# Mutating an antibody against a CRM domain-containing protein

The starting design is an antibody Fv modelled against a largely helical, acidic face of a CRM domain-containing protein from Pseudomonadota. All structures and binding effects here, however plausible, are computed rather than measured.

Target: MPVALDKTTRLSLKKQAHHLKPIVQSGAAGLSDAVLAEIDRALTDHELVKVKLVADDKAAFKADVEQACEAMDAVCVQQIGRTATLYRPNPDKGDD

Starting design: VH: EVQLVQSGAEVKKPGESLKISCKGSGYDFDDALLGWVRQMPGKGLEWMGMIFPGMDYIRYSPSFQGQVTISADKSITTAYLQWSSLKASDTAMYYCARKKDEEYFSWFDPWGQGTLVTVSS VL: DIVMTQTPLSSPVTLGQPASISCRSSQSLLLSNGDTSLSWLQQRPGQPPRLLIYKLSNRASGVPDRFSGSGAGTDFTLKISRVEAEDVGVYYCMQARKIRATFGGGTKVEIK

In silico complex, binder last:
């Protein structure tokens, strides 16, 4: 189940997202296992990740974002153009 | 044709190590997830974890995290499942299966023939 | 994780008669594109599992048309229209809506 975010936390994450570069790109066939694995690894390592999804139109982009979030138990905090910023906390990450 | 061929049956004692294998052929081994499934005697199927060989991406079911190691050798298109110290409760049939991906959904096809592991004192 | 619940646990059937197996998921398996992430596996005695049905209702290669899958949302059914001796085994439903797939507990089909 995705984490629930209050408004203050969501706004803070949006500010942080401003400085992120996209690290994942999907193809026209949608979200492959390779793309989902890359997103999962990025969320595990960084918790807040910006992705660029190559989609034919806005509806396809939104569908891809929804499916990625559902598959990853992540929350989408921002969508701009063909980029989405995803968040999934990793309680174990703080022990680096 | 796509095939997954697993290593042969093993009879082991508690405390021994073991590494079993799953060799894939007929597809791009680096570009598909491969999962390991346990079936205890008379029981159903349980996910253990999966590996994406082309990305060095490995994920375990919570029940199996720290209990086994999943790895692959891309040069011989082979995935591995490994125990450092076997327990009697590890007695089971172990399957590998390729996760076939089409857009947003997937399924497992084919399955390996299985490797029976027996751990007894 | 998405919990998959199968009923019945055992289904003794007379040769040539139909069998019906139910599967329920704890969450919808409907994808944004309208497909349903639900598969059925068959495991004959002494054999590995094999894919039977994928994407709710599509038969895998080599699967006879007496097997059909149906359902919606969280409720799914596998039907065998006329059970043959080779259909004996355990049938599992499976979801892959999440990256971590989960299986139903299995339904044993046997000849009475």
């Amino acid at each position: 189940m995705p984490v629930a975010l209050d408004k203050t936390t969501r706004l803070s994450l949006k500010k942080q997202a401003h400085h992120l570069k996209p690290i994942v790109q999907s193809g026209a066939a949608g979200l492959s296992d390779a793309v989902l694995a890359e997103i999962d690894r990025a969320l595990t390592d960084h918790e807040l990740v910006k992705v660029k999804l190559v989609a034919d139109d806005k509806a396809a982009f939104k569908a891809d974002v929804e499916q990625a979030c559902e598959a990853m138990d992540a929350v989408c905090v921002q969508q701009i153009g063909r980029t989405a910023t995803l968040y999934r906390p990793n309680p174990d990450k703080g022990d680096d | 044709e796509v095939q997954l061929v697993q290593s042969g049956a093993e009879v082991k004692k508690p405390g021994e190590s073991l590494k079993i294998s799953c060799k894939g052929s007929g597809y791009d081994f680096d570009d598909a997830l491969l999962g390991w499934v346990r079936q205890m005697p008379g029981k159903g199927l349980e996910w253990m974890g999966m590996i994406f060989p082309g990305m060095d991406y490995i994920r375990y079911s919570p029940s199996f995290q720290g209990q086994v190691t999943i790895s692959a050798d891309k040069s011989i298109t082979t995935a591995y499942l490994q125990w450092s110290s076997l327990k009697a409760s590890d007695t089971a049939m172990y399957y590998c299966a390729r996760k076939k991906d089409e857009e947003y959904f997937s399924w497992f096809d084919p399955w390996g023939q299985g490797t029976l592991v027996t751990v007894s004192s | 994780d998405i919990v998959m619940t199968q009923t019945p646990l055992s289904s003794p059937v007379t040769l040539g008669q139909p069998a019906s197996i139910s599967c329920r998921s704890s969450q919808s398996l409907l994808l944004s594109n309208g497909d349903t992430s639900l598969s059925w596996l068959q495991q004959r005695p002494g054999q590995p599992p094999r894919l039977l049905i994928y994407k709710l209702s599509n038969r895998a290669s080599g699967v006879p048309d007496r097997f059909s899958g149906s359902g919606a949302g969280t409720d799914f059914t596998l039907k065998i229209s006329r059970v043959e001796a080779e259909d004996v085994g355990v049938y599992y439903c499976m979801q892959a809506r999440k990256i971590r797939a989960t299986f139903g507990g299995g339904t044993k089909v046997e000849i009475k």

Numbering runs sequentially along each chain. Heavy L33, F52 and M55 cover target D33, A34, A37 and E38, while heavy Y57 and R59 engage target D40. Heavy K99 forms a salt bridge with target D33, which also has the like-charged heavy D101 nearby. The light chain meets target A63, E70, M72 and D73. Each candidate is built on and compared with the incumbent, the best design so far.

## Candidate 1

Heavy E103 has no steady target contact. Does E to R at position 103 lose or gain affinity?

Result: It gains predicted affinity and becomes the incumbent. The arginine forms a salt bridge with target D64. Reversing the charge probably suits this acidic surface.

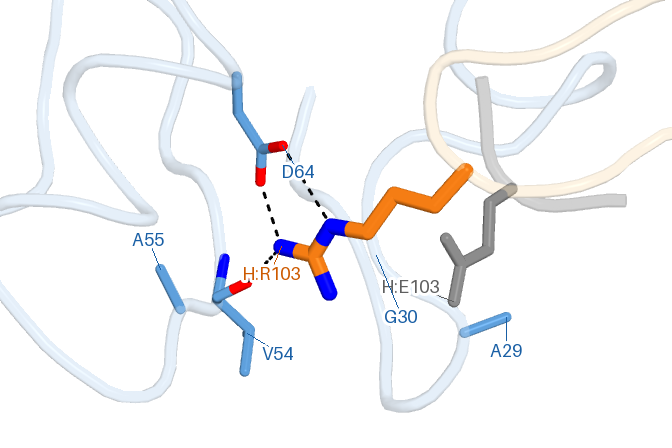
Heavy E to R at position 103 near target D64, with the old side chain gray, the new orange and target residues blue. Only one of the repeated predictions is pictured each time, with dashes for its possible hydrogen bonds; the text counts only contacts that most of the models share.

## Candidate 2

Assume heavy R to Y at position 103, replacing the partner of target D64. Is binding predicted to drop?

Result: Yes, it is predicted to drop. A hydrogen bond replaces the salt bridge, and heavy Y104 leaves target A63. Positive charge seems useful here.

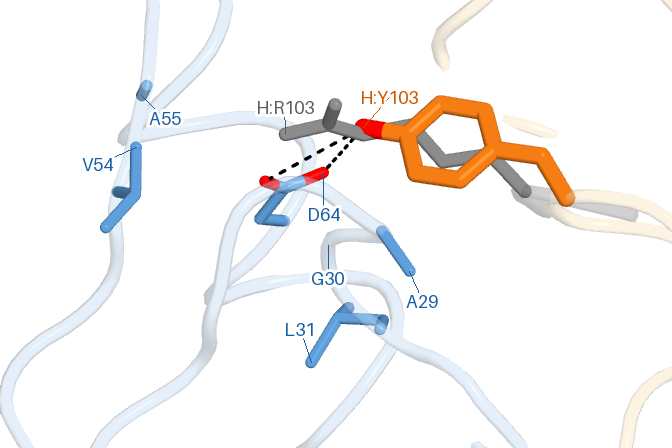
Heavy R to Y at position 103, with target L31 and D64.

## Candidate 3

Heavy F52 rests against target D33 and A34. Is F to D at position 52 a gain, a loss or neutral?

Result: A large predicted loss, with no reliable placement on the target. Trading a packing ring for negative charge beside target D33 is the likely cause.

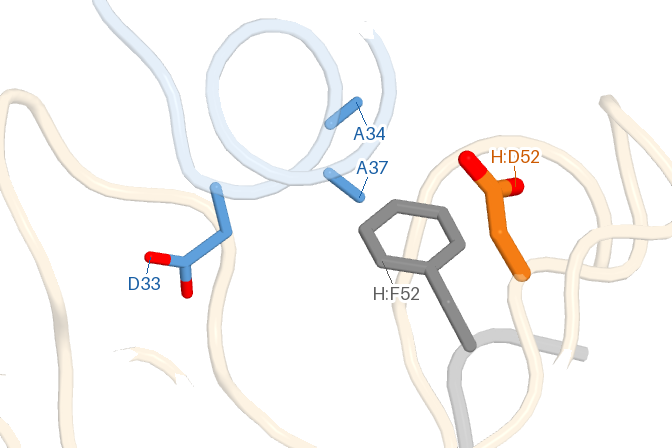
Heavy F to D at position 52, with target D33, A34 and A37.

## Candidate 4

Heavy M55 covers target A34, A37 and E38, heavy Y104 meets target A63, D64 and Q67, heavy S106 lacks steady contact, and light I99 touches target A71 and M72. What would you anticipate from heavy M to Y at position 55, Y to R at 104 and S to N at 106, with light I to Y at 99?

Result: A steep predicted decline. Heavy R104 pairs with target D64, but the antibody shifts, breaking the salt bridges of heavy R59 and R103. Those losses may outweigh the new pair.

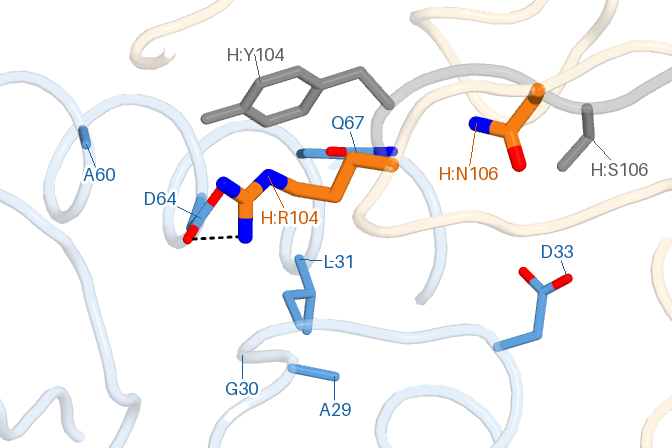
Heavy Y to R at position 104 and S to N at 106, with target D33, D64 and Q67.

## Candidate 5

Heavy D101 touches target S32 and D33, light L31 grazes target Q67, and light S32 meets target A63 and E66. Heavy D to K at position 101, with light L to H at 31 and S to Y at 32, would impair recognition. True?

Result: True, as predicted. Heavy K101 keeps the same neighbours and light Y32 reaches target A59, but light K98 and I99 lose bonds to target E70 and A71. That may explain the drop, though no mutation is isolated.

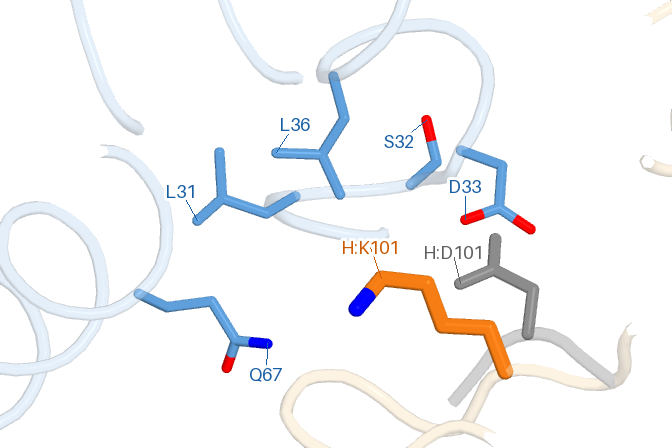
Heavy D to K at position 101, with target S32 and D33.

## Candidate 6

Heavy F52 and M55 lie along the helix bearing target D33, which heavy K99 pairs with. What do F to L at position 52, M to I at 55 and K to G at 99 do to binding?

Result: They weaken predicted binding. The salt bridge disappears, heavy L52 misses target D33, and heavy I55 misses target A34. Together they probably loosen the hold on this helix.

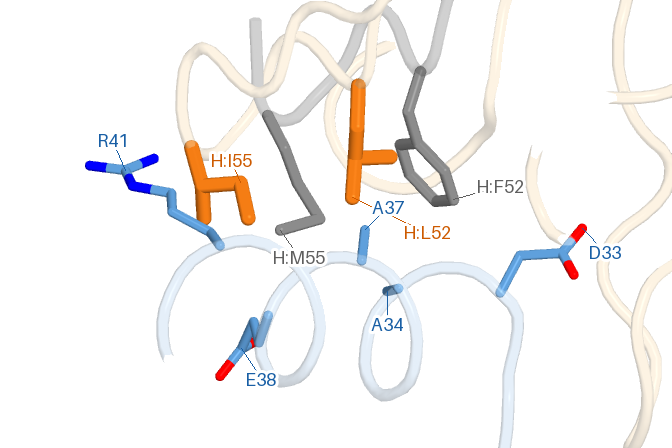
Heavy M to I at position 55 and F to L at 52, with target D33, A34 and A37.

## Candidate 7

Heavy M55 bonds through its backbone to target R41, heavy Y104 bonds to target D64, and light R97 touches target E70. Is affinity lost or gained with heavy M to P at position 55 and Y to I at 104, plus light R to I at 97?

Result: Predicted affinity falls sharply, and no dependable pose emerges. Proline may distort its loop, and isoleucine lacks tyrosine's hydroxyl, but contacts cannot settle the cause.

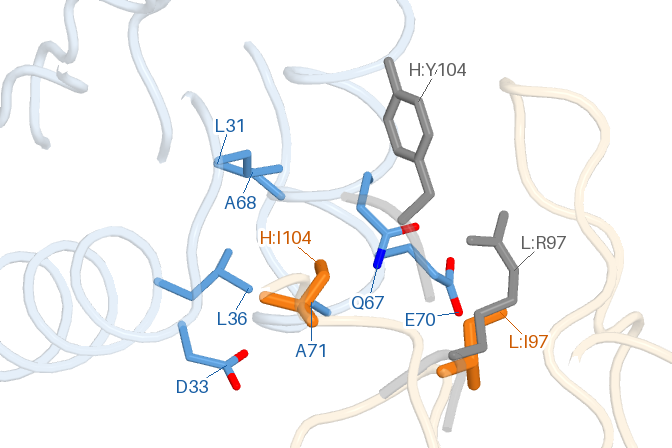
Heavy Y to I at position 104 and light R to I at 97, laid onto the incumbent's pose near target Q67 and E70.

## Candidate 8

Heavy F52 and M55 share target A34, while light R97 and K98 share target E70. Assume heavy F to Y at position 52 and M to F at 55, with light R to Y at 97 and K to R at 98. Does predicted binding drop?

Result: Yes, a drop is predicted. Heavy F55 lacks the backbone bond to target R41, and light R98 keeps target D73 but releases E70. Either loss could contribute.

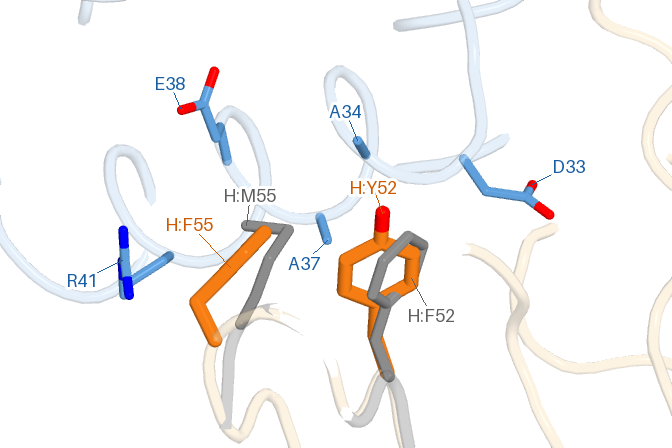
Heavy M to F at position 55 and F to Y at 52, with target A34, E38 and R41.

## Candidate 9

Heavy D101 and R103 contact target D33 and D64 respectively, light S32 bonds to target E66, and light I99 meets target A71 and M72. How would you label heavy D to E at position 101 and R to K at 103, with light S to A at 32 and I to L at 99: gain, loss or neutral?

Result: A predicted gain, and all four mutations carry forward. Heavy Y104 reaches target L31, and light R97 regains a salt bridge with target E70. Yet the mutated residues lose bonds to target D64, E66 and A71, so contacts do not clearly explain the gain.

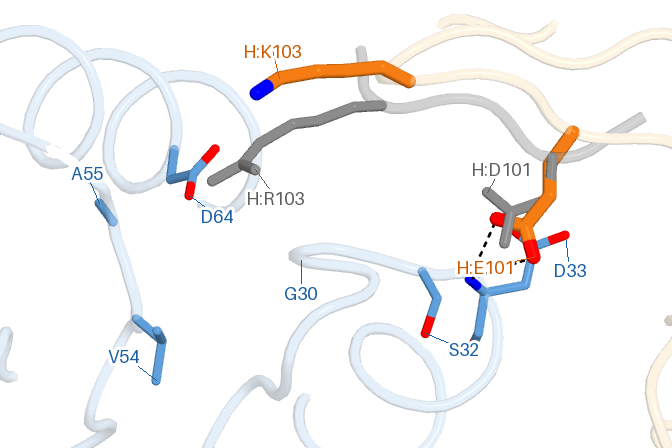
Heavy D to E at position 101 and R to K at 103, with target D33 and D64.

## Candidate 10

Heavy E101 sits against the like-charged target D33, heavy K103 grazes target D64, and light R97 pairs with target E70. If you tried heavy E to K at position 101 and K to R at 103, with light R to K at 97, what would you expect?

Result: A predicted improvement, making this the incumbent. Heavy K101 bonds to the backbone of target L31 and lies against D33 and L36. Heavy R103 only brushes target L31, and light K97 keeps the salt bridge. Relief of repulsion is plausible, though not tested alone.

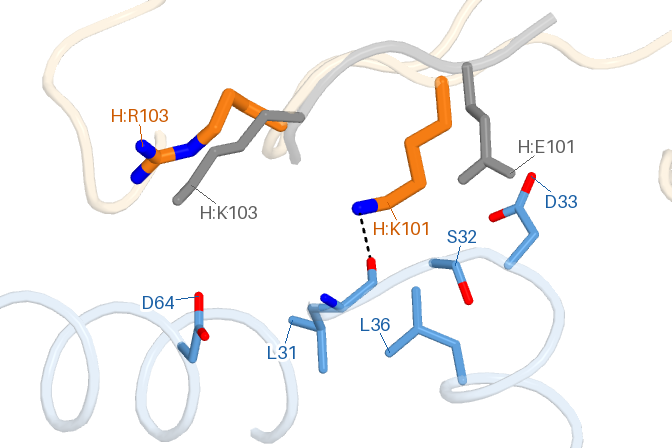
Heavy E to K at position 101 and K to R at 103, with target L31, D33 and L36.

## Candidate 11

Heavy L33 touches target D33, heavy Y57 bonds to target D40, and light K97 pairs with target E70. Heavy L to Y at position 33 and Y to R at 57, with light K to T at 97, would impair recognition. True?

Result: True, predicted recognition suffers badly. The pose shifts, and heavy R57 takes over target D40 from heavy R59 while approaching the positive target R88. Light T97 loses contact. Repulsion and lost pairings may both matter.

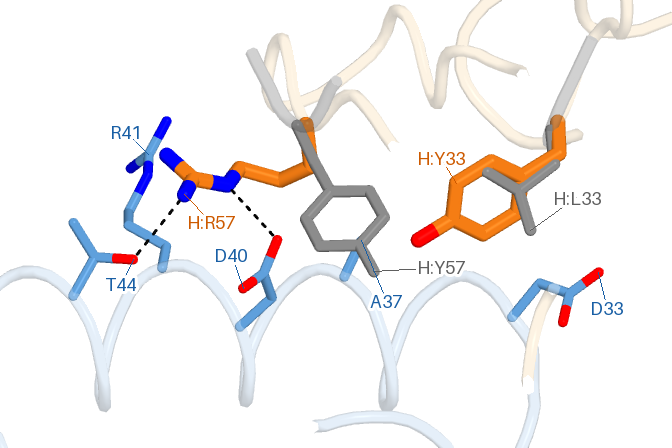
Heavy Y to R at position 57 and L to Y at 33 near target D33 and D40, with the old binder laid onto the new pose.

## Candidate 12

Heavy Y57 bonds to target D40, heavy K99 pairs with target D33, and light L99 meets target D40 and A71. What happens to binding with heavy Y to L at position 57 and K to Y at 99, plus light L to Q at 99?

Result: Modelled binding weakens greatly. Heavy L57 still packs but loses the hydrogen bond, and both new residues at 99 merely skim the target. Losing partners for two aspartates is probably costly.

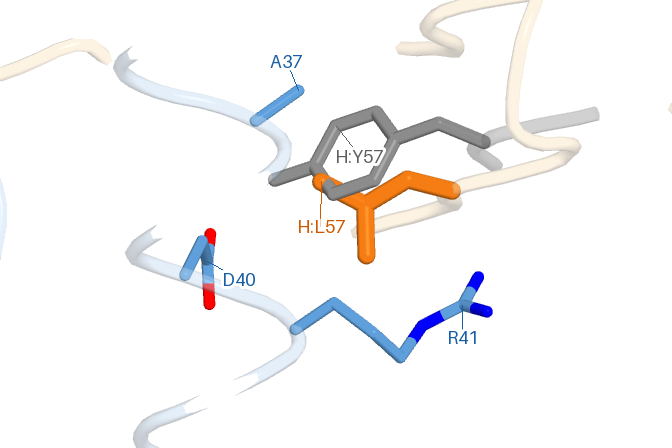
Heavy Y to L at position 57, with target A37, D40 and R41.

## Candidate 13

Heavy F52 and K101 both touch target D33, and light K98 holds target E70 and D73. Do heavy F to W at position 52 and K to L at 101, with light K to R at 98, lose or gain affinity?

Result: They lose much predicted affinity, leaving the pose uncertain. Tryptophan may be too bulky, but its effect cannot be separated from the others.

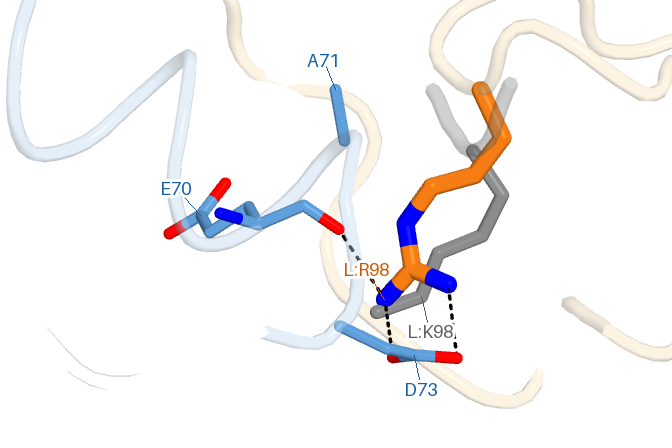
Light K to R at position 98, with target E70, A71 and D73.

## Candidate 14

Heavy A32 makes no lasting target contact. Assuming A to H at position 32, is binding predicted to drop?

Result: No, it is predicted to stay about level, and the incumbent remains. Histidine finds no steady partner either, presumably because it lies outside the interface.

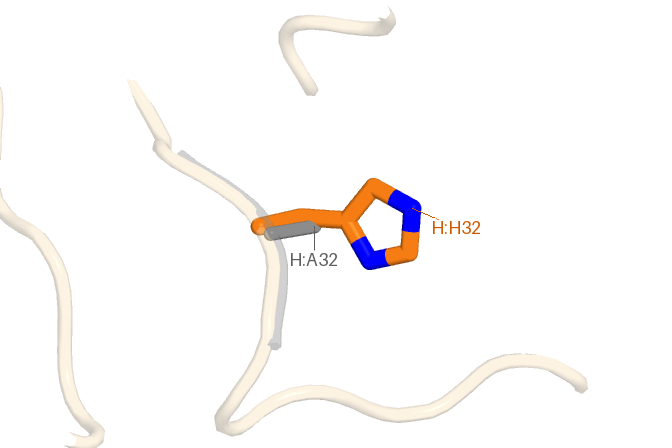
Heavy A to H at position 32, with no target residue close enough to draw.

## Candidate 15

Heavy R59 pairs with target D40, heavy Y104 nestles among target L31, A63, D64 and Q67, and light K98 pairs with target D73. Are heavy R to F at position 59 and Y to N at 104, with light K to Y at 98, a gain, a loss or neutral?

Result: A large computed loss. Both salt bridges vanish, and heavy N104 only grazes target Q67. New salt bridges from heavy K101 and R103 apparently cannot compensate.

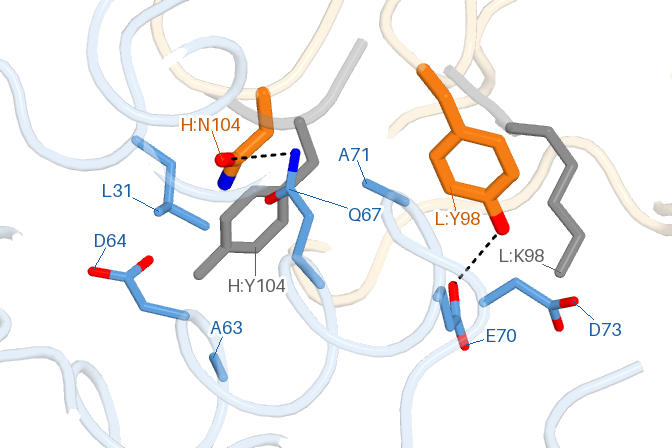
Heavy Y to N at position 104 and light K to Y at 98, with target D64, Q67 and D73.

## Candidate 16

Light K97 forms a salt bridge with target E70. What would you anticipate from K to G at position 97?

Result: Essentially no predicted change, so the incumbent keeps lysine. Glycine just brushes target A71, while light A32 and L99 gain packing on target Q67 and L36. The bridge may be worth little, or the new packing may offset it.

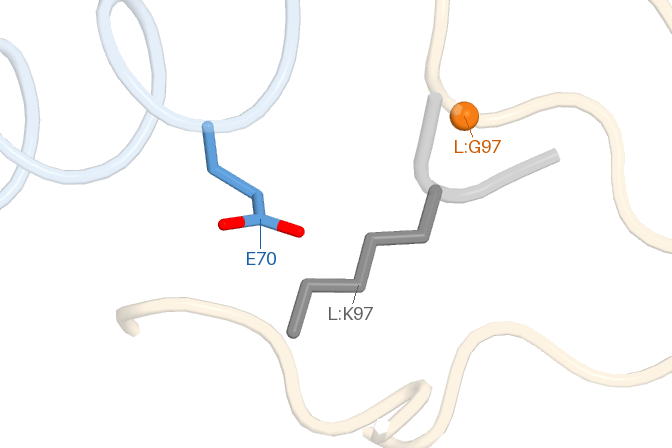
Light K to G at position 97, with target E70.

## Candidate 17

Heavy F52 covers target D33 and A34, heavy Y104 bonds to target D64, and light L99 meets target D40 and A71. Heavy F to W at position 52 and Y to R at 104, with light L to H at 99, would impair recognition. True?

Result: True, predicted recognition is severely impaired, and the antibody finds no convincing position. Disturbing three packing sites together is a possible cause.

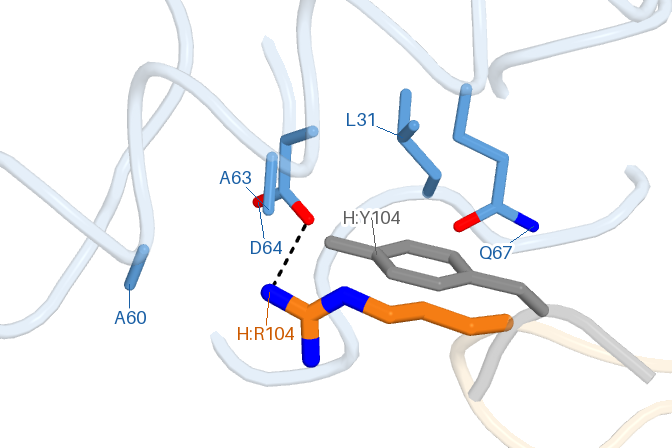
Heavy Y to R at position 104, with target A63, D64 and Q67.

## What does this target want?

Candidate 10 is best overall, predicted to bind far better than the start, with moderate confidence in its interface. It carries heavy D to K at position 101 and E to R at 103, with light S to A at 32, R to K at 97 and I to L at 99.

Final design: VH: EVQLVQSGAEVKKPGESLKISCKGSGYDFDDALLGWVRQMPGKGLEWMGMIFPGMDYIRYSPSFQGQVTISADKSITTAYLQWSSLKASDTAMYYCARKKKERYFSWFDPWGQGTLVTVSS VL: DIVMTQTPLSSPVTLGQPASISCRSSQSLLLANGDTSLSWLQQRPGQPPRLLIYKLSNRASGVPDRFSGSGAGTDFTLKISRVEAEDVGVYYCMQAKKLRATFGGGTKVEIK

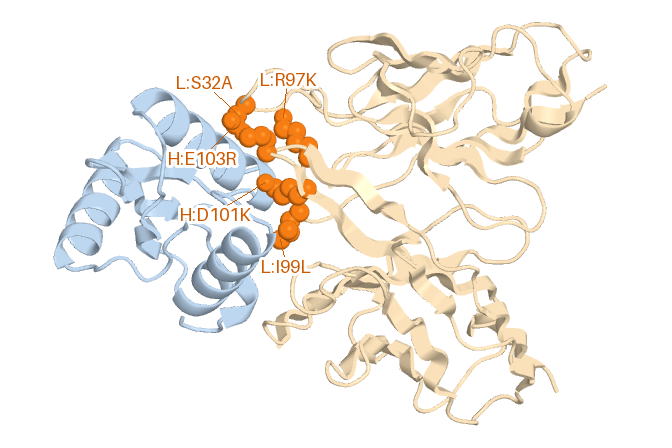
The final complex, with the target pale blue, the binder pale orange and side chains that differ from the start as orange spheres.

The predictions favor positive side chains facing this acidic surface: heavy K99 and K101 around target D33, heavy R59 at target D40, and light K98 at target D73. Single mutations support arginine at heavy 103, although its salt bridge is absent from the final model. Light 97 tolerates losing its charge.

They also favor close packing: heavy F52 and M55 over target A34 and its neighbours, hydrogen-bonding tyrosines at heavy 57 and 104 for target D40 and D64, a small residue at light 32 and an aliphatic one at light 99. Most of these preferences rest on combined mutations and remain tentative. The predictions argue against acidic residues at heavy 52 or 103 and, less directly, against tryptophan at heavy 52, replacing either tyrosine, or depriving the target's aspartates of their partners.